The target was an IDEAL domain-containing protein from Planococcaceae, with the sequence: MIELYQKLWPQRAATAQIRTQEELEKYMLIELNDELTHPRVRKSKQQKLDLALLRISESDLSESEKTSLAALYKKLASQ

The starting binder was an antibody Fv: VH: EVQLVESGGGLVQPGGSLRLSCAASGFTFSDYIMNWVRQAPGKGLEWVSWIYLKNLIIYYADSVKGRFTISRDNAKNSLSLQMNSLRDEDTAVYYCARKLTGRKDYAMDVWGQGTTVTVSS VL: DIQMTQSPSSVSASVGDRVTITCRASQGIGSGLAWYQQKPGKAPKFLIYAASNLASGVPSRFSGSGSGTDFTLTISSLQPEDFATYYCLQRYTPRWTFGGGTKVEIK

Computed backbone of the complex, before any changes:
């Protein structure tokens, strides 16, 4: 799963430090909550999920890889 | 040889239901985002919905959300649109269209001929 | 949702004229814009993608330009077969939006 996330976001240098599924999910929640953006201009969790799912749909990942990532994003966004 | 053929259009009363189908051939159906786009008489194009990755990624226009359900059957190369609680403003020609995944710069490249839905009392 | 404002709504032109159609997005969409041509009674035809790239089989008299919010479709020398309505489409966000269309009429 970590490798699939890195394939989706090859320019995110911080992802190279992710070593466990728990660390991956924490990083993805930071993304979904738009935590690195100034609070006054943050996108909603739904907007961030929508952008991630669009990126997955447009990627060259395999169908099974896309399915796994999309399912994980949806699971985390529902928390 | 790529073809998309819509069917299931017809006349229906307001509040009624109708199910549209789109039969696909000549390409690997599962590789595509599939779309419904409609055009009311004398009006412009309105995007309705798209679906990808079986049923995992689905979006609707606000005008149809909650009333229309898009679905696909990759084994049968078939796209469907279940339309419930139909209104006069849903009267249109309904097109299905495909968009290739993996070419993020691309858009809908192949369209069907359309099927006509008329909602009137 | 992103609103796409297309202008003019119609234009009358002669064969050989240069025709310019504009499309403006309510917020930045990068180059996430396509153009379609639609003739009466027919499905739309894919014309331009990524603002400026011609789809396969599209004549070179068609060109697209722009990025961000302001986009242009140009027909450098109008031909009789170019009588049609032209639509822009943004596909930058998940919920796609067409412009209102521009009808090109041949005098």
């Amino acid at each position: 799963m970590i490798e699939l996330y890195q394939k989706l976001w090859p320019q995110r240098a911080a992802t190279a430090q992710i070593r466990t599924q728990e660390e991956l999910e924490k990083y993805m929640l930071i993304e979904l909550n738009d935590e690195l953006t100034h609070p006054r201009v943050r996108k909603s969790k739904q907007q961030k999920l929508d952008l991630a799912l669009l990126r997955i749909s447009e990627s060259d990942l395999s169908e099974s890889e896309k399915t796994s990532l999309a399912a994980l994003y949806k699971k985390l966004a529902s928390q | 040889e790529v073809q998309l053929v819509e069917s299931g259009g017809g006349l229906v009363q307001p509040g009624g239901s109708l199910r549209l189908s789109c039969a696909a051939s000549g390409f690997t159906f599962s590789d595509y985002i599939m779309n419904w786009v409609r055009q009311a008489p004398g009006k412009g194009l309105e995007w309705v919905s798209w679906i990808y990755l079986k049923n995992l990624i689905i979006y609707y226009a606000d005008s149809v959300k909650g009333r229309f359900t898009i679905s696909r059957d990759n084994a049968k190369n078939s796209l469907s649109l279940q339309m419930n609680s139909l209104r006069d403003e849903d009267t249109a020609v309904y097109y299905c269209a495909r968009k290739l995944t993996g070419r993020k710069d691309y858009a809908m490249d192949v369209w069907g001929q359309g099927t006509t839905v008329t909602v009137s009392s | 949702d992103i609103q796409m404002t297309q202008s003019p709504s119609s234009v009358s032109a002669s064969v050989g004229d240069r025709v310019t159609i504009t499309c403006r997005a309510s917020q930045g969409i990068g180059s996430g814009l396509a153009w379609y041509q639609q003739k009466p009674g027919k499905a739309p035809k894919f014309l331009i993608y990524a603002a400026s790239n011609l789809a396969s089989g599209v004549p070179s008299r068609f060109s697209g330009s722009g990025s961000g919010t302001d986009f242009t479709l140009t027909i450098s020398s109008l031909q009789p077969e170019d009588f049609a309505t032209y639509y822009c489409l943004q596909r930058y966000t998940p919920r796609w939006t067409f412009g209102g269309g521009t009808k090109v009429e041949i005098k």

The site was a largely helical surface of the target, where the leucines L53 and L54 lay among polar and charged residues such as D50, S57, E58, E63 and K66. CDR-H2 supplied most of the contacts, while CDR-H3 met target S57 and E58, and CDR-L3 met target D50, L54 and E58. Binder residues are labelled VH or VL, and numbering is sequential along each chain. All structures and effects on binding were computed, and none was measured in a laboratory. Each variant was made from the current lead, initially the starting Fv.

Per the model, binding moved downward after VL P94R in CDR-L3. The proline had rested against target D50 and L54, whereas the arginine variant could not be placed with confidence. A positive charge might seem suited to a nearby aspartate, but the long side chain probably fitted this spot less well than the compact ring. The proline was retained.

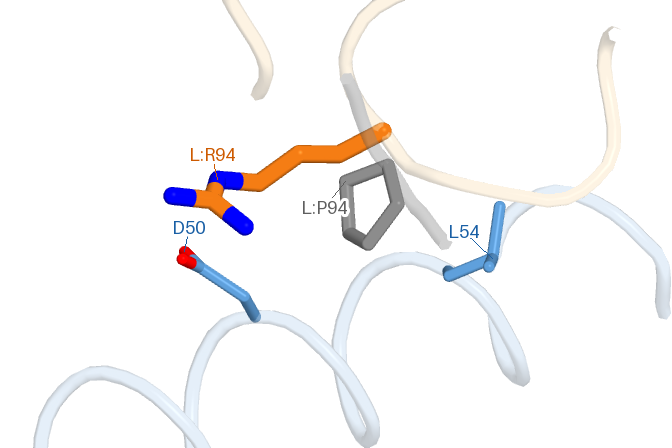
VL P94R beside target D50 and L54, with the old side chain in gray, the new one in orange and target residues in blue. The close-ups each come from a single predicted structure, whose polar contacts are dashed; some don't hold up in repeat predictions, and the text doesn't count them.

VL Y92W, in the same loop, was predicted to be an affinity-neutral change. Both aromatic rings only grazed target L54, so the larger one added no useful packing. A backbone hydrogen bond between VH G102 and target E58 disappeared without evident cost. The mutation was not kept.

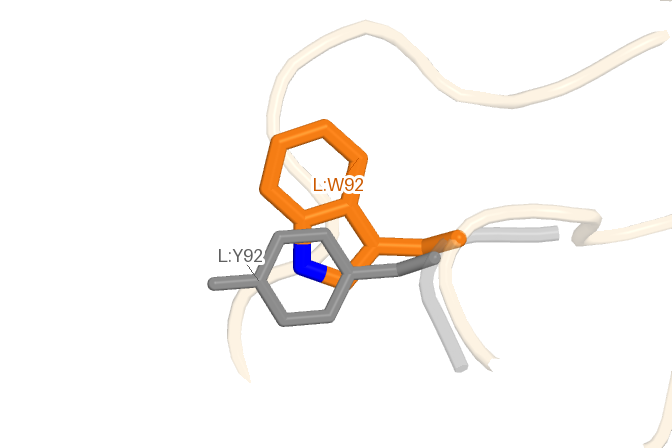
VL Y92W, with no target residue near enough to be drawn.

VH T101A, in CDR-H3, strengthened modelled binding. Threonine had packed against target S57, while alanine only brushed S57 and K66. The neighbouring VH G102 exchanged its backbone hydrogen bond to target E58 for one to S57, and VH Y59 lost its bond to the side chain of target D50. A smaller residue may have let the loop backbone settle more favorably against the helix. This variant became the current lead.

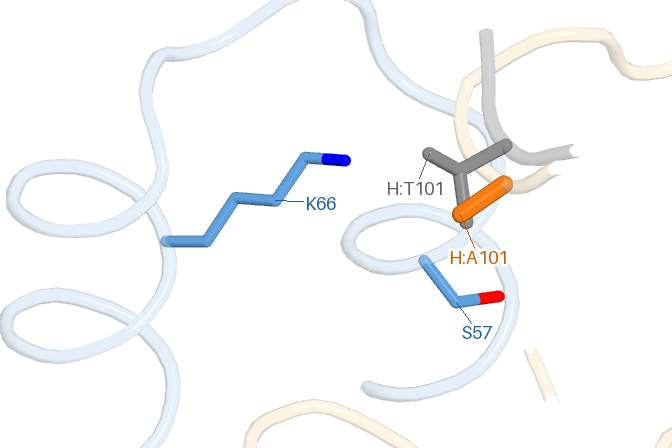
VH T101A with target S57 and K66.

Computed binding fell sharply after VH I33H in CDR-H1. Isoleucine had made only marginal contact with target S57, and the histidine variant had no reliable pose. So light a contact does not explain the size of the loss, although the isoleucine may have supported the surrounding loops in a way that a polar ring could not. The current lead stood.

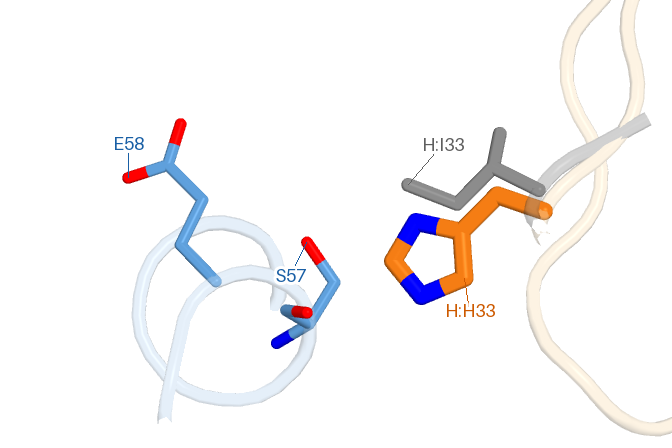
VH I33H, laid onto the earlier design's pose, with target S57 and E58.

VH K54N, in CDR-H2, was a strongly affinity-reducing change in the prediction. Lysine had lain just within reach of target E63, and with asparagine the model settled on no dependable arrangement. Removing a positive charge near a glutamate could have contributed, but the faint original contact left the cause uncertain. Lysine stayed.

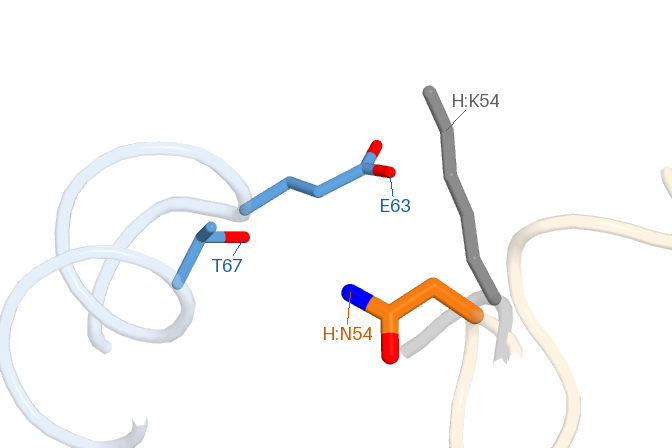
VH K54N, superimposed on the earlier design's pose, with target E63 and T67.

VL Y92L left predicted binding about as it was. Leucine skimmed target L54 just as tyrosine and tryptophan had, which suggested that this peripheral position contributed little through its side chain. The current lead was unchanged.

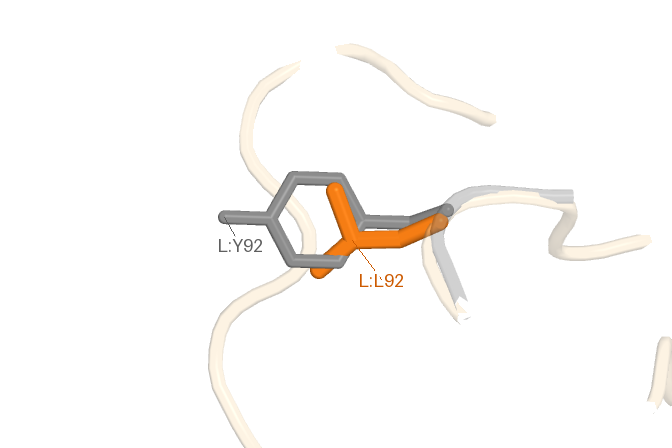
VL Y92L, with no target residue within drawing distance.

With VH Y59V in CDR-H2 and VL P94N introduced together, modelled binding declined. The tyrosine had packed against target D50 and hydrogen-bonded to its backbone, but the shorter valine kept no steady contact. Asparagine preserved the proline's contacts with target D50 and L54 and added a hydrogen bond to D50, while VH W50 lost its packing against L54. The new bond apparently did not repay the losses, though neither mutation could be blamed alone. Both were set aside.

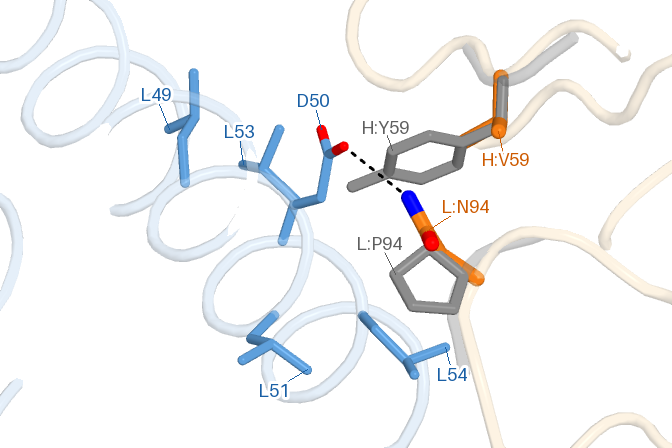
VH Y59V and VL P94N with target D50, L51, L53 and L54.

The pairing of VH S30R in CDR-H1 with VL P94V was predicted to enhance affinity. Serine had scarcely reached target E63, whereas the longer, positively charged arginine formed a salt bridge with it. Valine covered target D50 and L54 as proline had. Elsewhere, VH Y59 shifted its hydrogen bond from the backbone of target D50 to the side chain, and VH W50 came away from target L54. The salt bridge was a plausible source of the gain, but this comparison could not separate the mutations. Both entered the current lead.

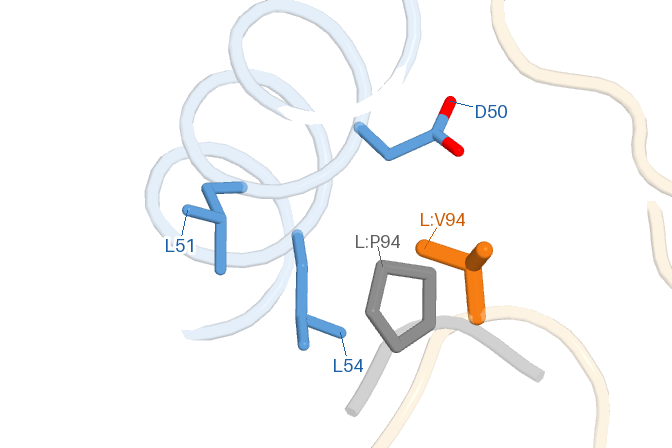
VL P94V with target D50, L51 and L54.

VH Y59M strengthened binding in the model. Methionine gave up the hydrogen bond to target D50 but still lay against that residue. VH W50 regained its contact with target L54, and VL V94 now also reached target L51. A long, flexible, nonpolar side chain seemed to let its neighbours close onto the leucines, and this may have been worth more than the bond. The mutation was carried forward.

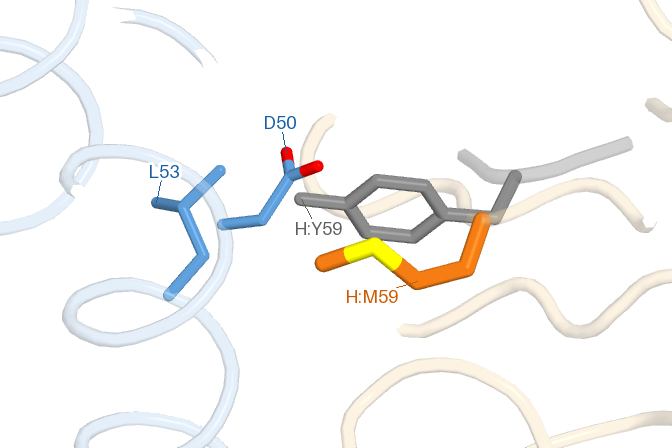
VH Y59M with target D50 and L53.

Predicted binding dropped steeply after VH I57Y in CDR-H2. Isoleucine had made a hydrophobic contact with target L53, and the tyrosine variant yielded no trustworthy pose. The larger, rigid ring was probably too bulky for the space that the branched aliphatic chain had filled. Isoleucine was retained.

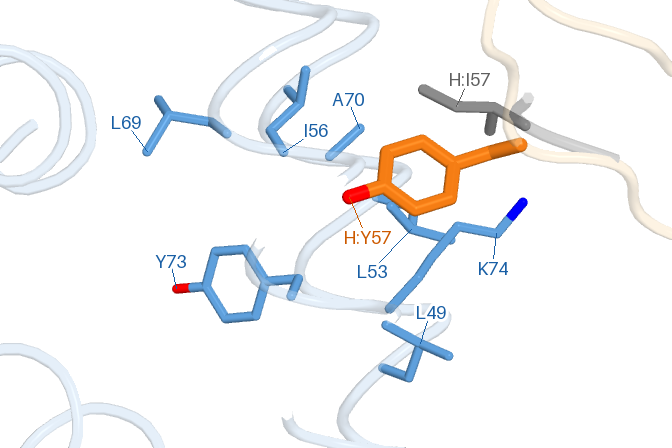
VH I57Y, laid onto the earlier design's pose, with target residues including L53, I56, A70 and Y73.

VH G102A and VH K104E, combined in CDR-H3, greatly reduced computed affinity. Glycine's backbone hydrogen bond to target S57 was lost, and alanine made only glancing contact with target E58 and S59. The new glutamate lay against target E58 as lysine had, but now brought two negative charges together. Charge repulsion and a disturbed loop backbone were both reasonable explanations, and their shares could not be assigned. The pair was discarded.

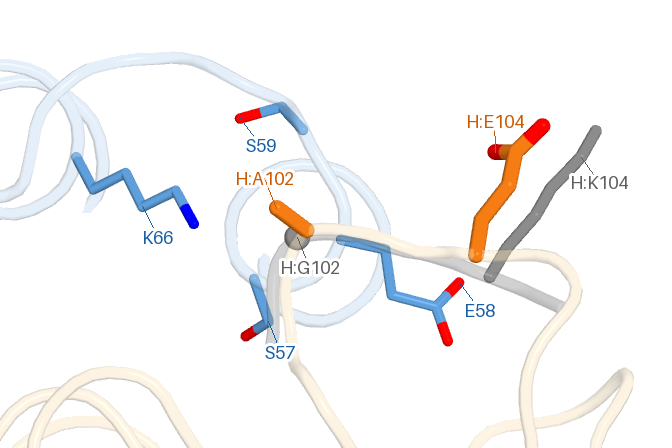
VH G102A and VH K104E with target S57, E58, S59 and K66.

VH K54R severely weakened modelled binding. In place of lysine's light touch on target E63, there was no confidently predicted arrangement. Arginine preserved the positive charge, so charge alone could not account for the losses with both arginine and asparagine. Lysine's particular shape may have mattered to the loop, but the contacts did not show how. The current lead kept it.

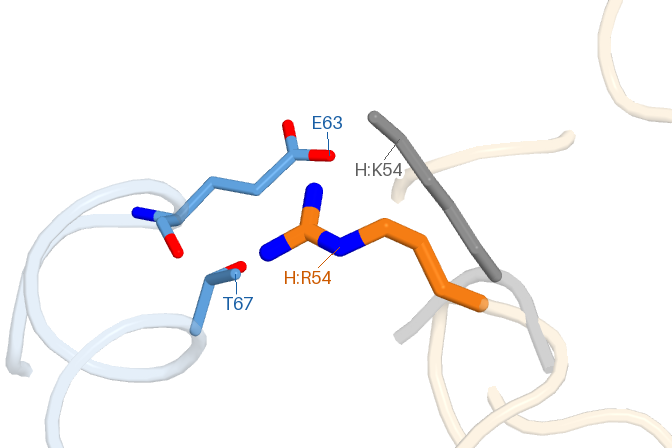
VH K54R, superimposed on the earlier design's pose, with target E63 and T67.

Per the model, binding moved far downward after VH L56W in CDR-H2. Leucine had nestled against target T67, A70 and K74, with its backbone hydrogen-bonded to K74. The tryptophan variant could not be positioned reliably, perhaps because the broad indole ring prevented such a close approach to the helix. It was not adopted.

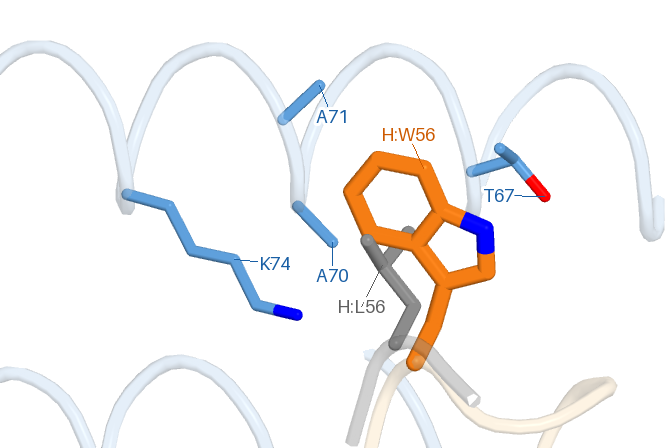
VH L56W with target T67, A70, A71 and K74.

VH Y52L, also in CDR-H2, was predicted to be a strongly affinity-reducing change. Tyrosine had packed against target S57 and K66 and hydrogen-bonded to K66, while leucine kept only the S57 contact. Nearby contacts shifted: the backbone of VH N55 bonded to target K74, VH L56 traded packing on target K74 for A71, and VH I57 reached target A70. These gains evidently did not replace the hold of the ring and hydroxyl on target K66. Tyrosine remained.

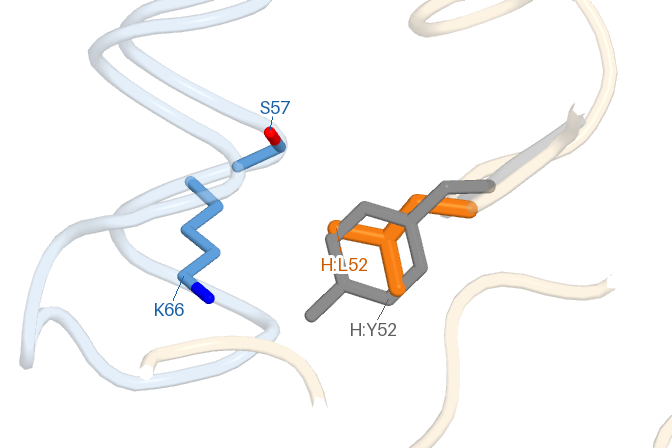
VH Y52L with target S57 and K66.

VL V94P, which restored the starting residue, strengthened predicted binding. Proline touched target D50, L51 and L54 just as valine had, and VH I57 gained a contact with target A70. With local contacts unchanged, the benefit may have come from the ring's restraint of the CDR-L3 backbone. The result also pointed to VH S30R as the helpful member of the earlier pair, although VH position 59 had changed in between. This variant became the current lead.

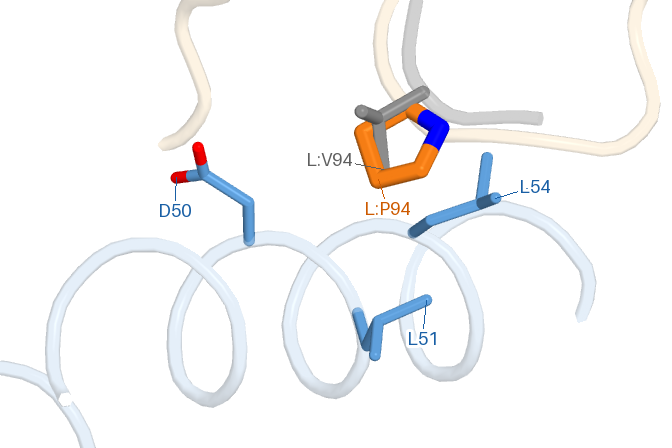
VL V94P with target D50, L51 and L54.

When VH Y52L was made in this new background, computed binding moved downward. Leucine again held target S57 but lost both the packing and the hydrogen bond to K66. Contacts appeared from VH W50, N55 and L56 to target S57, K74 and A71, respectively. The penalty was milder than before, yet its recurrence supported a role for the tyrosine's contact with target K66. The mutation was again rejected.

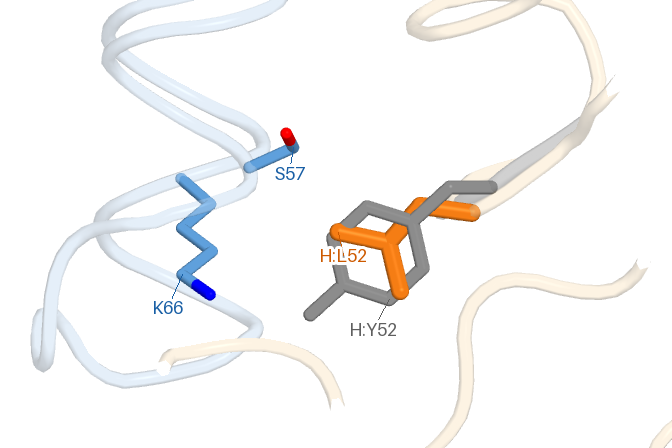
VH Y52L beside target S57 and K66.

VH A101L together with VH G102E was an affinity-reducing change in the model. Leucine packed against target S57, which alanine had only brushed, but glutamate made no lasting contact, and glycine's backbone bond to S57 was gone. VH K104 gained a hydrogen bond to the backbone of target E58 and a salt bridge with target D60. Added side-chain contacts thus seemed a poor substitute for the close backbone fit, although either mutation might have been responsible. Neither was kept.

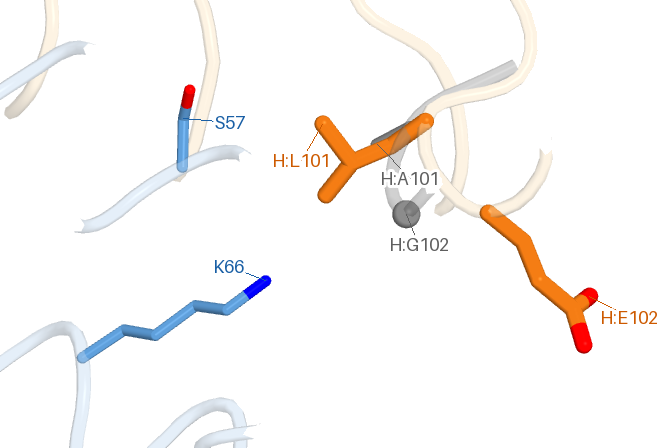
VH A101L and VH G102E with target S57 and K66, the old binder being laid onto the new pose.

VH A101L alone weakened predicted binding. Alanine's slight contacts with target S57 and K66 gave way to no steady contact for leucine, and VH G102 lost its backbone bond to S57 even though the glycine remained. Since alanine had outperformed both threonine and leucine, bulk here probably kept the loop from seating against the helix. The current lead was retained.

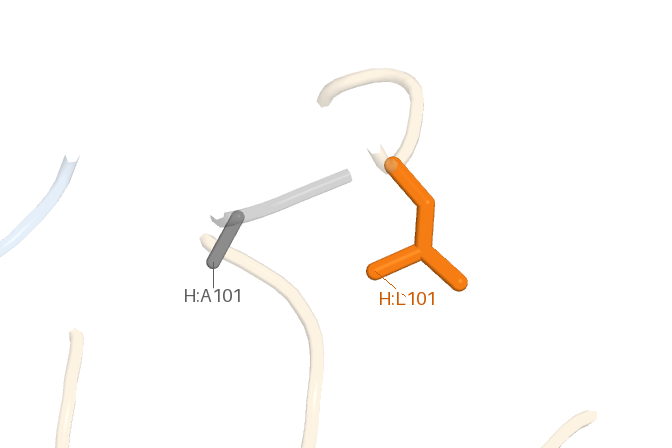
VH A101L, with the old binder laid onto the new pose and no target residue close enough to be drawn.

The best design overall carried VH S30R, Y59M and T101A, with proline back at VL position 94. It had a confidently modelled interface and was predicted to bind far better than the starting Fv.

Its sequence was: VH: EVQLVESGGGLVQPGGSLRLSCAASGFTFRDYIMNWVRQAPGKGLEWVSWIYLKNLIIMYADSVKGRFTISRDNAKNSLSLQMNSLRDEDTAVYYCARKLAGRKDYAMDVWGQGTTVTVSS VL: DIQMTQSPSSVSASVGDRVTITCRASQGIGSGLAWYQQKPGKAPKFLIYAASNLASGVPSRFSGSGSGTDFTLTISSLQPEDFATYYCLQRYTPRWTFGGGTKVEIK

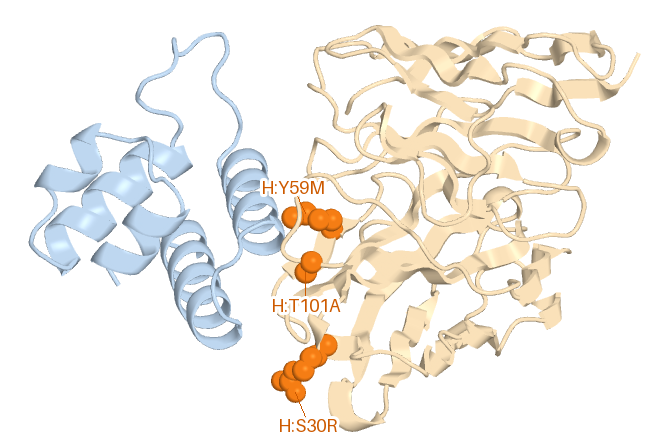
The whole final complex, with the target in pale blue, the binder in pale orange and the side chains that differ from the start as orange spheres.

Against this target, the predictions favored a closely fitted CDR-H2 at the centre of the interface. They preferred tyrosine at VH 52 for target S57 and K66, medium aliphatic residues at VH 56 and 57 for target T67, L53 and A70, and a flexible methionine at VH 59 against target D50. VH W50 and a compact proline at VL 94 covered target L54. In CDR-H3, alanine and glycine at VH 101 and 102 were favored, apparently allowing the backbone to bond to target S57. Positive side chains faced the acidic residues, with VH R30 at target E63, and VL R91 and VH K104 at target E58.

The predictions disfavored large aromatic rings at VH 56 and 57, extra bulk at VH 101, leucine at VH 52 and arginine at VL 94. Replacing VH G102 or placing a negative charge beside target E58 also looked unfavorable, though each was seen only in a double mutant. Sparse contact was no guarantee of tolerance: VL 92 accepted both replacements tried, whereas VH I33 and K54 were best left as they were.